# A minibinder against an Anaerolineae carrier domain-containing protein

The target is a carrier domain-containing protein from Anaerolineae.

Target sequence: MDGKKLRCLRNARRCLANRKGSSIKKKDIKMDKKTIIEKLEKRIVSDILKEPGRTIAFDEALISSGLIDSFSMVDIALIVEDLFDVQIDDAELSADTFDTLDQLADLIQQRL

Starting binder sequence: DFLFDEILEEIFDEAERKGFRILRIIERTSDMIEFEVQNKNGRIFIFIYTLEDGKLRVIIRRIN

This is the structural model for those sequences.
């Protein structure tokens, strides 16, 4: 529990000695939000929309705009599990929770 | 009442078009339905649709 100011900082209340640089690869630790959005966009446009060259803005409404119907929420949840090994809770499977890629990526990142 | 029946018919038609198989209806009211479906991969879900202020809300529960 040493004098490095970061051991007790905001990042982890404990950040004590648990900062393992050796066993943690940067790609294994966390994926930045932009990368999460890009992976989601690619899978959604190819698998759900069937338009692989299409792009989706990170703040574009997916479900409330009618771009994606409510049955595709199941497909999105399965894609998230497949890509990130993250499970969306039952209470979170609604348009209020992930109507944009930005919202969905936030949720995913918090669970990583 | 009659409006929700029309919405329900579209919901079931779309589910079948996307490869979901409707297994059974668990509960149905004038503004809510809970039903069990199976997707193409054999996974089973419970869908709960509620009509509220002309807006359709969906909650999905996984069985496995």
């Amino acid at each position: 529990m040493d004098g490095k100011k970061l051991r007790c900082l905001r990042n982890a209340r404990r950040c004590l000695a648990n900062r393992k640089g050796s066993s943690i690869k940067k790609k294994d630790i966390k994926m930045d939000k932009k990368t999460i959005i890009e992976k989601l966009e690619k899978r959604i446009v190819s698998d759900i929309l069937k338009e692989p060259g299409r792009t989706i803005a990170f703040d574009e409404a997916l479900i409330s705009s009618g771009l994606i119907d409510s049955f595709s929420m199941v497909d999105i949840a399965l894609i998230v599990e497949d890509l990130f090994d993250v499970q969306i809770d039952d209470a979170e499977l609604s348009a209020d929770t992930f109507d944009t890629l930005d919202q969905l990526a936030d949720l995913i990142q918090q669970r990583l | 009442d009659f409006l929700f029946d029309e919405i329900l018919e579209e919901i079931f038609d779309e589910a079948e078009r996307k490869g979901f198989r409707i297994l059974r209806i668990i509960e149905r009211t004038s503004d809510m339905i809970e039903f069990e479906v199976q997707n193409k991969n054999g996974r089973i879900f419970i869908f709960i649709y509620t009509l509220e202020d002309g807006k359709l809300r969906v909650i999905i529960r996984r069985i496995n």

All structures and effects on binding described here are computed predictions, and none has been measured.

## Helix 1 and its surroundings

The first variant pairs E14Q, in the binder's helix 1, with F20W, in the following loop, and is predicted to be beneficial for binding. E14 places a negative charge beside the target's D69, whereas neutral Q14 rests against that residue and keeps contact with the target's F71. W20 retains the phenylalanine's contact with the target's V74 and also reaches F71. Less repulsion and a broader ring may both contribute. The pair becomes the running best.

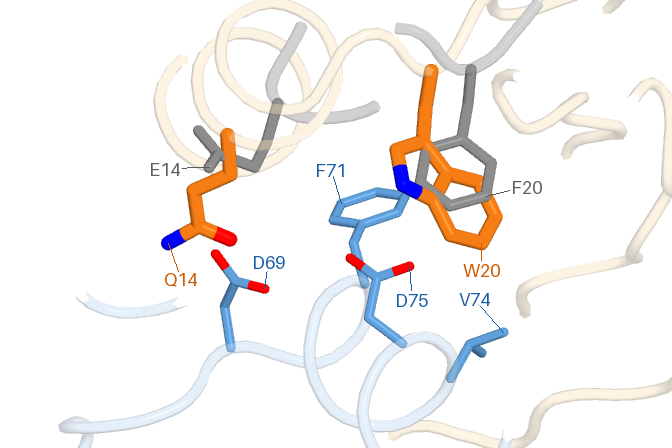
E14Q and F20W near target residues D69, F71, V74 and D75, with old side chains in gray, new ones in orange and the target's residues in blue. Dashes in these pictures mark polar contacts in a single prediction; the text counts only contacts that most of the models share.

With Q14H and the strand 2 swap F35V, the complex is predicted to form less readily. H14 only grazes the target's D69, and neither new side chain holds the target's F71 as its predecessor does. The binder's F12 picks up a contact with that ring, apparently without making good the loss. Both swaps are dropped.

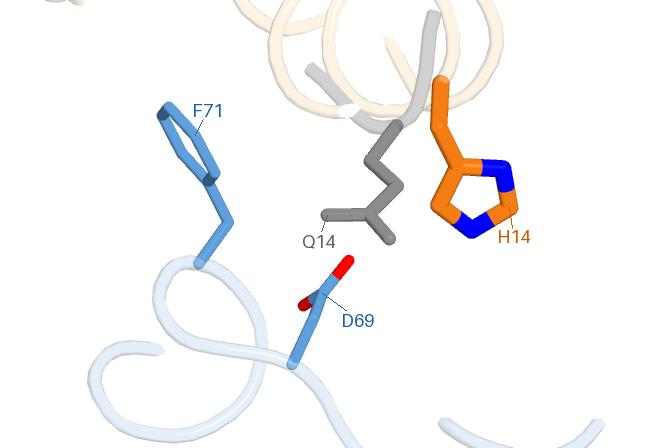
Q14H beside the target's D69 and F71.

K55E, in strand 4, is likely to benefit binding relative to the running best. Neither lysine nor glutamate makes lasting contact with the target here, so the contacts do not explain the gain. The swap is carried forward.

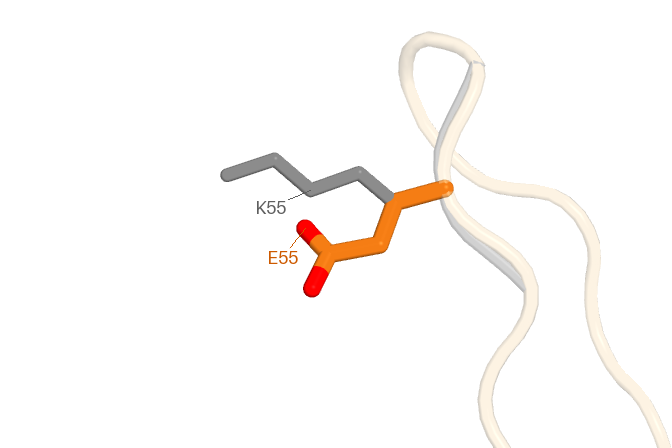
K55E, with the old binder laid onto the new pose and no target residue close enough to draw.

The verdict on I11Q, in helix 1, is poorer predicted binding. Isoleucine lies against the target's F71, while glutamine merely brushes D69, S70 and F71. The pose shifts, and the binder's Q14 also loses F71. A polar amide seems a poor substitute for hydrocarbon beside this ring, and I11 stays.

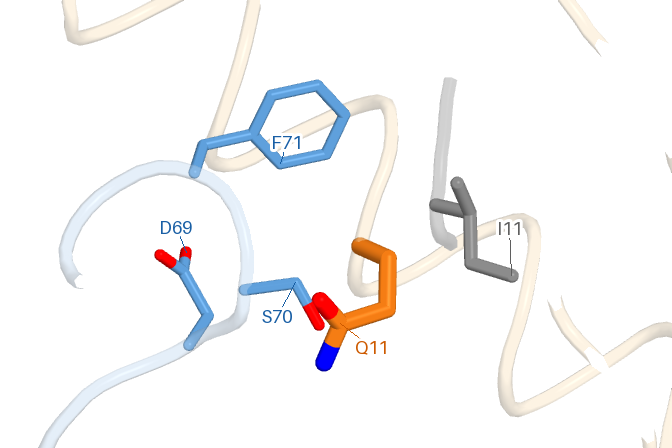
I11Q with the target's D69, S70 and F71.

## Strand 4 and the polar edges

Combining F47V in strand 3 with I60R in strand 4 is predicted to be strongly detrimental. In the running best, F47 covers the target's S70, F71 and V74, and I60 meets its V74 and L93. The variant cannot be placed reliably, so its contacts are unknown. Shrinking an aromatic residue and putting a charge into a nonpolar patch could each be costly. Neither swap is kept.

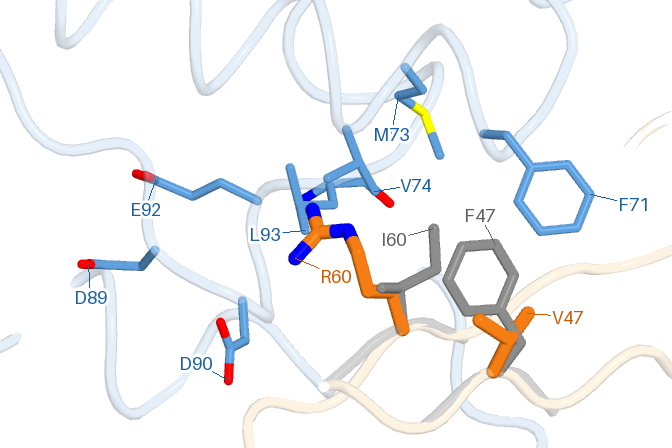
I60R and F47V, laid onto the earlier design's pose, near target residues including F71, M73, V74, D90 and L93.

After V58T and R62Q, both in strand 4, the modelled complex forms less readily. R62 makes salt bridges with the target's E81 and D90 and a hydrogen bond to the backbone of its I88. Q62 preserves only the backbone hydrogen bond to D90. T58 also loosens the valine's contact with the target's S70, and the pose moves. Losing a positive charge among acids is a plausible cause, though not an isolated one. The running best stands.

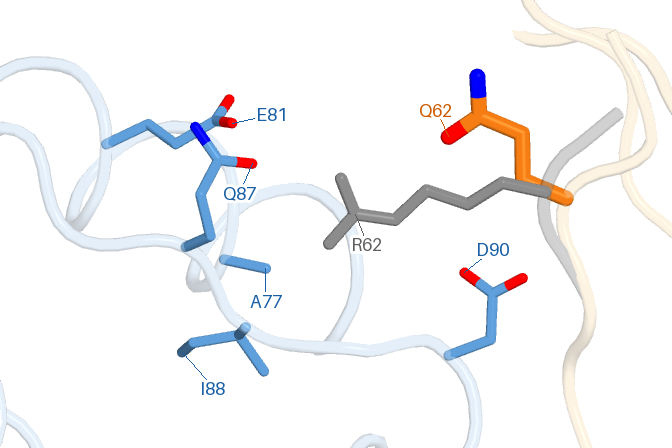
R62Q among the target's A77, E81, Q87, I88 and D90.

Compared with the running best, K18N in helix 1 is expected to favor binding. It gives up a salt bridge to the target's D69, but the shorter asparagine hydrogen-bonds to both D69 and S72 and touches F71. The binder's W20 gains a hydrogen bond to the target's D75, although Y49 loses its bond to the target's S70. A compact amide may fit this edge better than a long, flexible charge. N18 joins the running best.

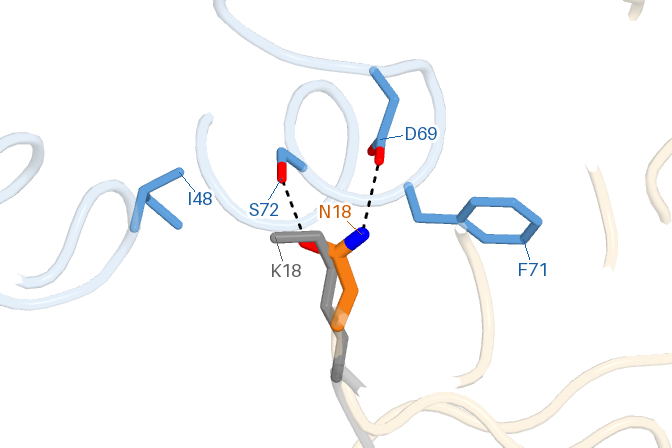
K18N near the target's I48, D69, F71 and S72.

For I25V, in strand 1, the prediction is that binding is essentially unaffected. Neither residue engages the target steadily, which is consistent with removing a methyl group making little difference. I25 is retained.

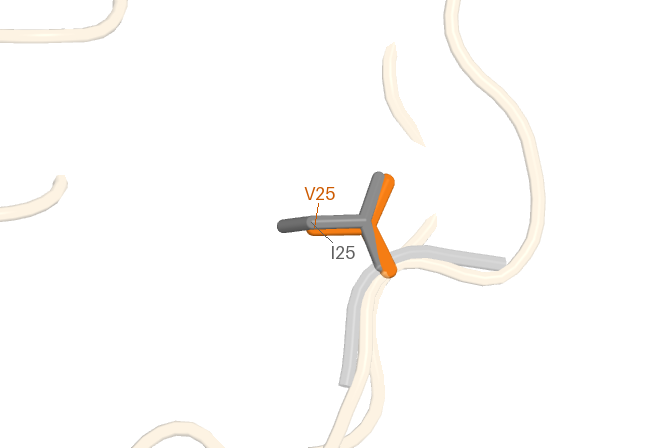
I25V, with no target residue near enough to be drawn.

The loop swap N41R, together with R62Q, is computed to be detrimental to binding. Unlike the asparagine, R41 reaches the target, lying against L78 and pairing with D82, and the binder's R43 now pairs with the target's E81. Q62, however, again lacks the arginine's salt bridges and its bond to the target's I88 backbone. The new ion pairs apparently do not replace those of R62, and the variant is set aside.

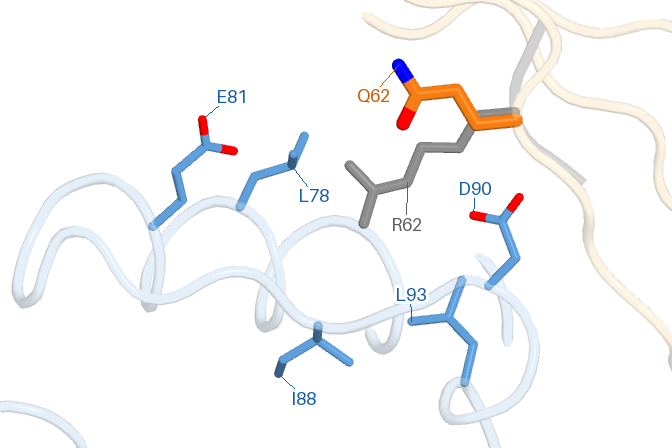
R62Q with the target's L78, E81, I88, D90 and L93.

With R43K in strand 3 and I60M in strand 4, the complex is predicted to form far less readily. K43 loses the arginine's faint contact with the target's L78. M60 still meets the target's V74 and L93 and adds S70, but the binder's R62 loses its bond to the target's I88 and its salt bridge to D90. These conservative-looking swaps may do their harm by unsettling R62. Both are discarded.

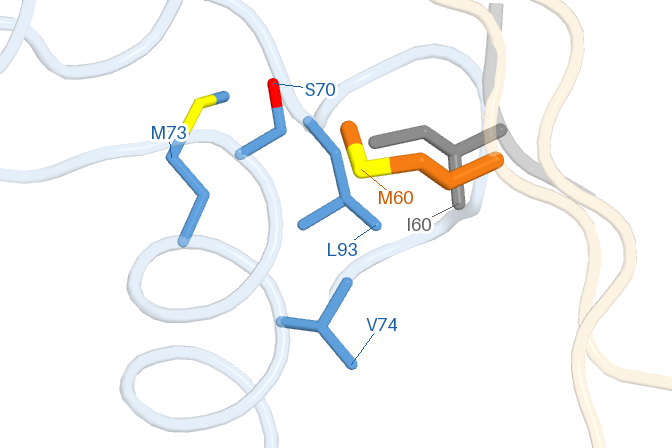
I60M beside the target's S70, M73, V74 and L93.

## The face opposite the target's F71 and V74

F35L, in strand 2, is likely to be much worse for binding than the running best. The phenylalanine touches the target's F71, and leucine, like the earlier valine, makes no lasting contact. Because this swap comes alone, it suggests that the position needs the reach or flat shape of a ring as well as hydrophobicity. F35 remains.

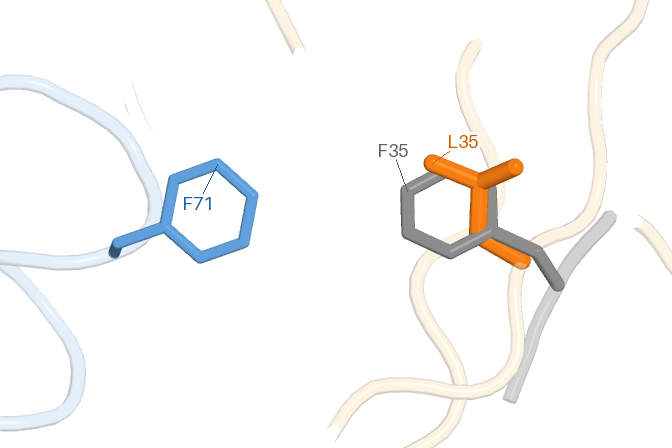
F35L and the target's F71.

The result for Q14F, in helix 1, is much poorer predicted binding. F14 still contacts the target's D69 and F71, but the binder's N18, a helical turn away, loses its hydrogen bonds to D69 and S72 and its contact with F71. The bulky ring may crowd out its polar neighbor. Q14 is kept.

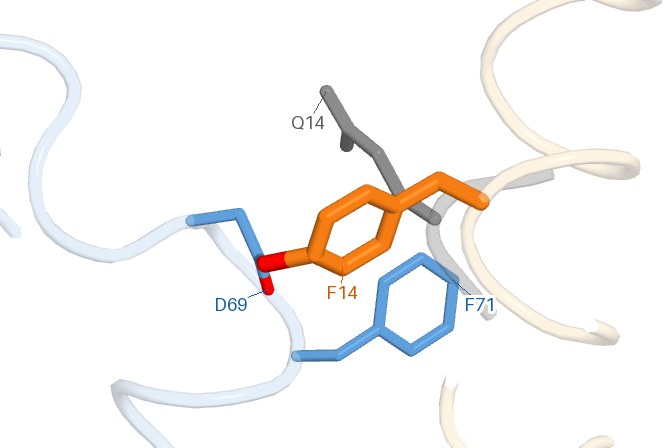
Q14F next to the target's D69 and F71.

F45E in strand 3 plus I60W in strand 4 is predicted to be highly detrimental. E45 abandons the phenylalanine's contact with the target's V74, and the binder adopts a different pose, in which W60 meets the target's V74, A77, L78 and D90 but leaves L93. A carboxylate facing a nonpolar patch and an oversized ring could each be responsible. Neither is adopted.

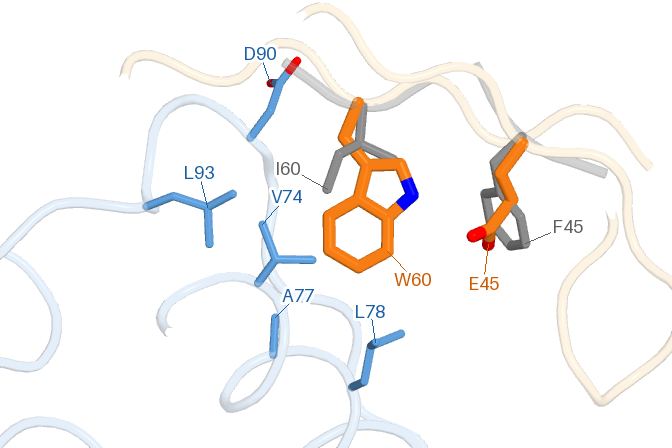
I60W and F45E near the target's V74, A77, L78, D90 and L93, with the old binder laid onto the new pose.

On making Q14I in helix 1 and R61K in strand 4, the complex is expected to form much less readily. I14 touches the target's D69 and F71 as glutamine does, and residue 61 only skims the target's D90 either way. The binder's W20 loses its hydrogen bond to the target's D75, while Y49 regains S70. These changes hardly explain so large a drop, though it fits a preference for glutamine at 14. The running best is unchanged.

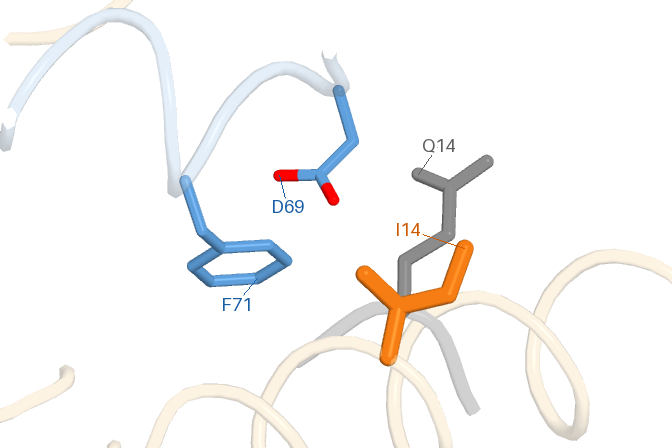
Q14I beside the target's D69 and F71.

A15W in helix 1 with W20V in the loop is likely to impair binding severely relative to the running best. Small A15 sits against the target's F71, while W20 spans its F71, V74 and D75. No trustworthy pose emerges for the variant. Tryptophan may not fit at 15, and valine at 20 lacks both the indole's surface and its hydrogen-bonding NH. Both swaps are rejected.

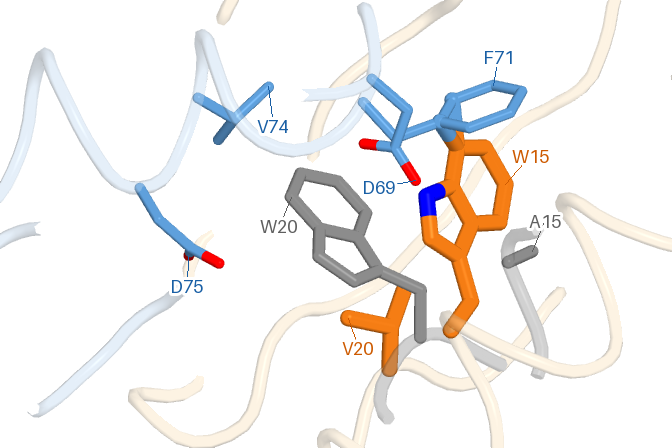
W20V and A15W with the target's D69, F71, V74 and D75.

For F45T, in strand 3, the computed outcome is far poorer binding. Threonine scarcely reaches the target's V74, which the phenylalanine covers, and the binder's W20 loses its hold on the target's D75. As with the earlier glutamate, a smaller polar residue appears unable to fill this space, and the ring may also help position W20. F45 stays.

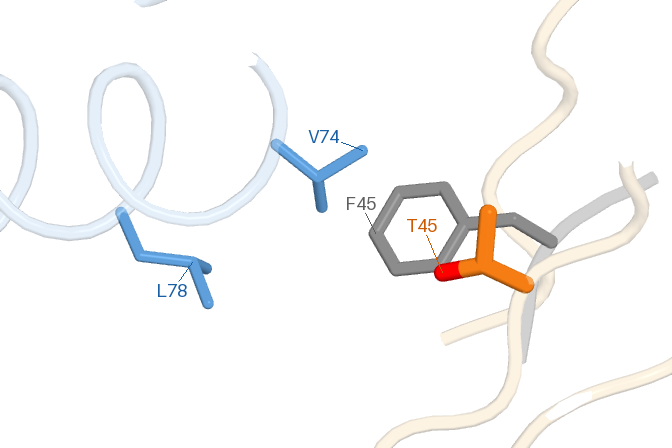
F45T near the target's V74 and L78.

Y49M, also in strand 3, is predicted to be very detrimental to binding. In the running best, the tyrosine only lightly touches the target's S70 and F71, and methionine just brushes S70. Elsewhere, the binder's N18 loses the target's F71 and W20 loses its hydrogen bond to D75. The ring may therefore support the surrounding interface more than its own contacts suggest. Y49 is retained.

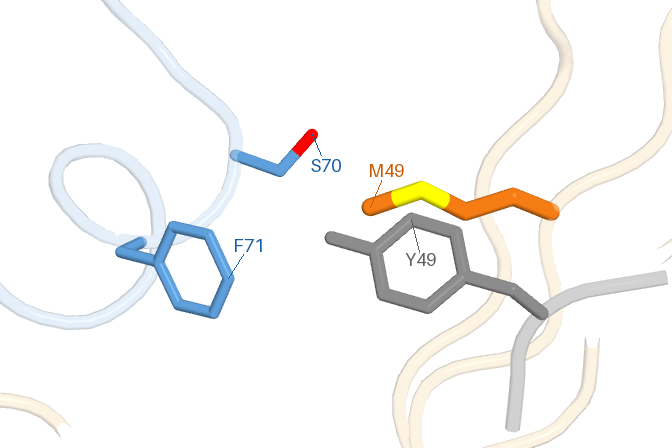
Y49M beside the target's S70 and F71.

With V37A in strand 2 and N41R in the loop beyond it, the modelled complex forms more readily. A37 gives up the valine's contact with the target's F71, and R41 only grazes the target's D82. The gains lie elsewhere: the binder's N39 hydrogen-bonds to the target's D75, R43 settles against its L78, and Y49 bonds again to its S70. Alanine may leave room for a closer fit, and this time R41 comes with R62 intact, but neither swap can be credited alone. Both are kept.

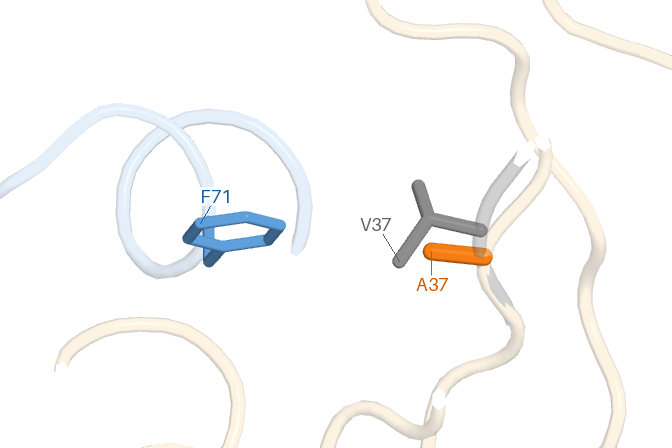
V37A and the target's F71.

## The interface as a whole

The best design carries E14Q, K18N, F20W, V37A, N41R and K55E. It is predicted to bind far better than the starting design, with a confidently modelled interface.

Final binder sequence: DFLFDEILEEIFDQAERNGWRILRIIERTSDMIEFEAQNKRGRIFIFIYTLEDGELRVIIRRIN

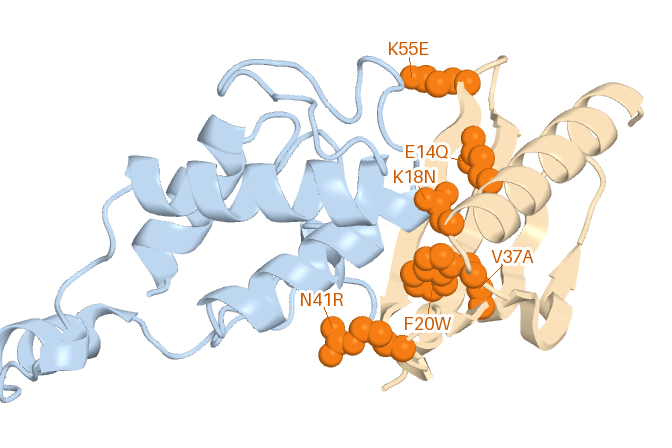
The final complex, with the target in pale blue, the binder in pale orange and side chains that differ from the start as orange spheres.

The predictions favor a nonpolar, largely aromatic cradle for the target's F71 and V74, built from the binder's I11, A15, W20, F35, F45 and F47, with Y49 at its edge and I60 reaching toward the target's L93. Single swaps give the clearest support for isoleucine at 11 and rings at 35, 45 and 49. The case for A15, W20, F47 and I60 rests on paired swaps.

Around this core, the predictions favor the neutral amides Q14 and N18 beside the target's D69, hydrogen-bond donors at 20 and 39 for its D75, and arginine at 62 between its E81 and D90. They disfavor large nonpolar side chains at 14, smaller or polar replacements at 11, 35 and 45, and variants that disrupt R62. Not every contact needs preserving, since both the K18 salt bridge and the V37 contact are given up in variants with better predicted binding.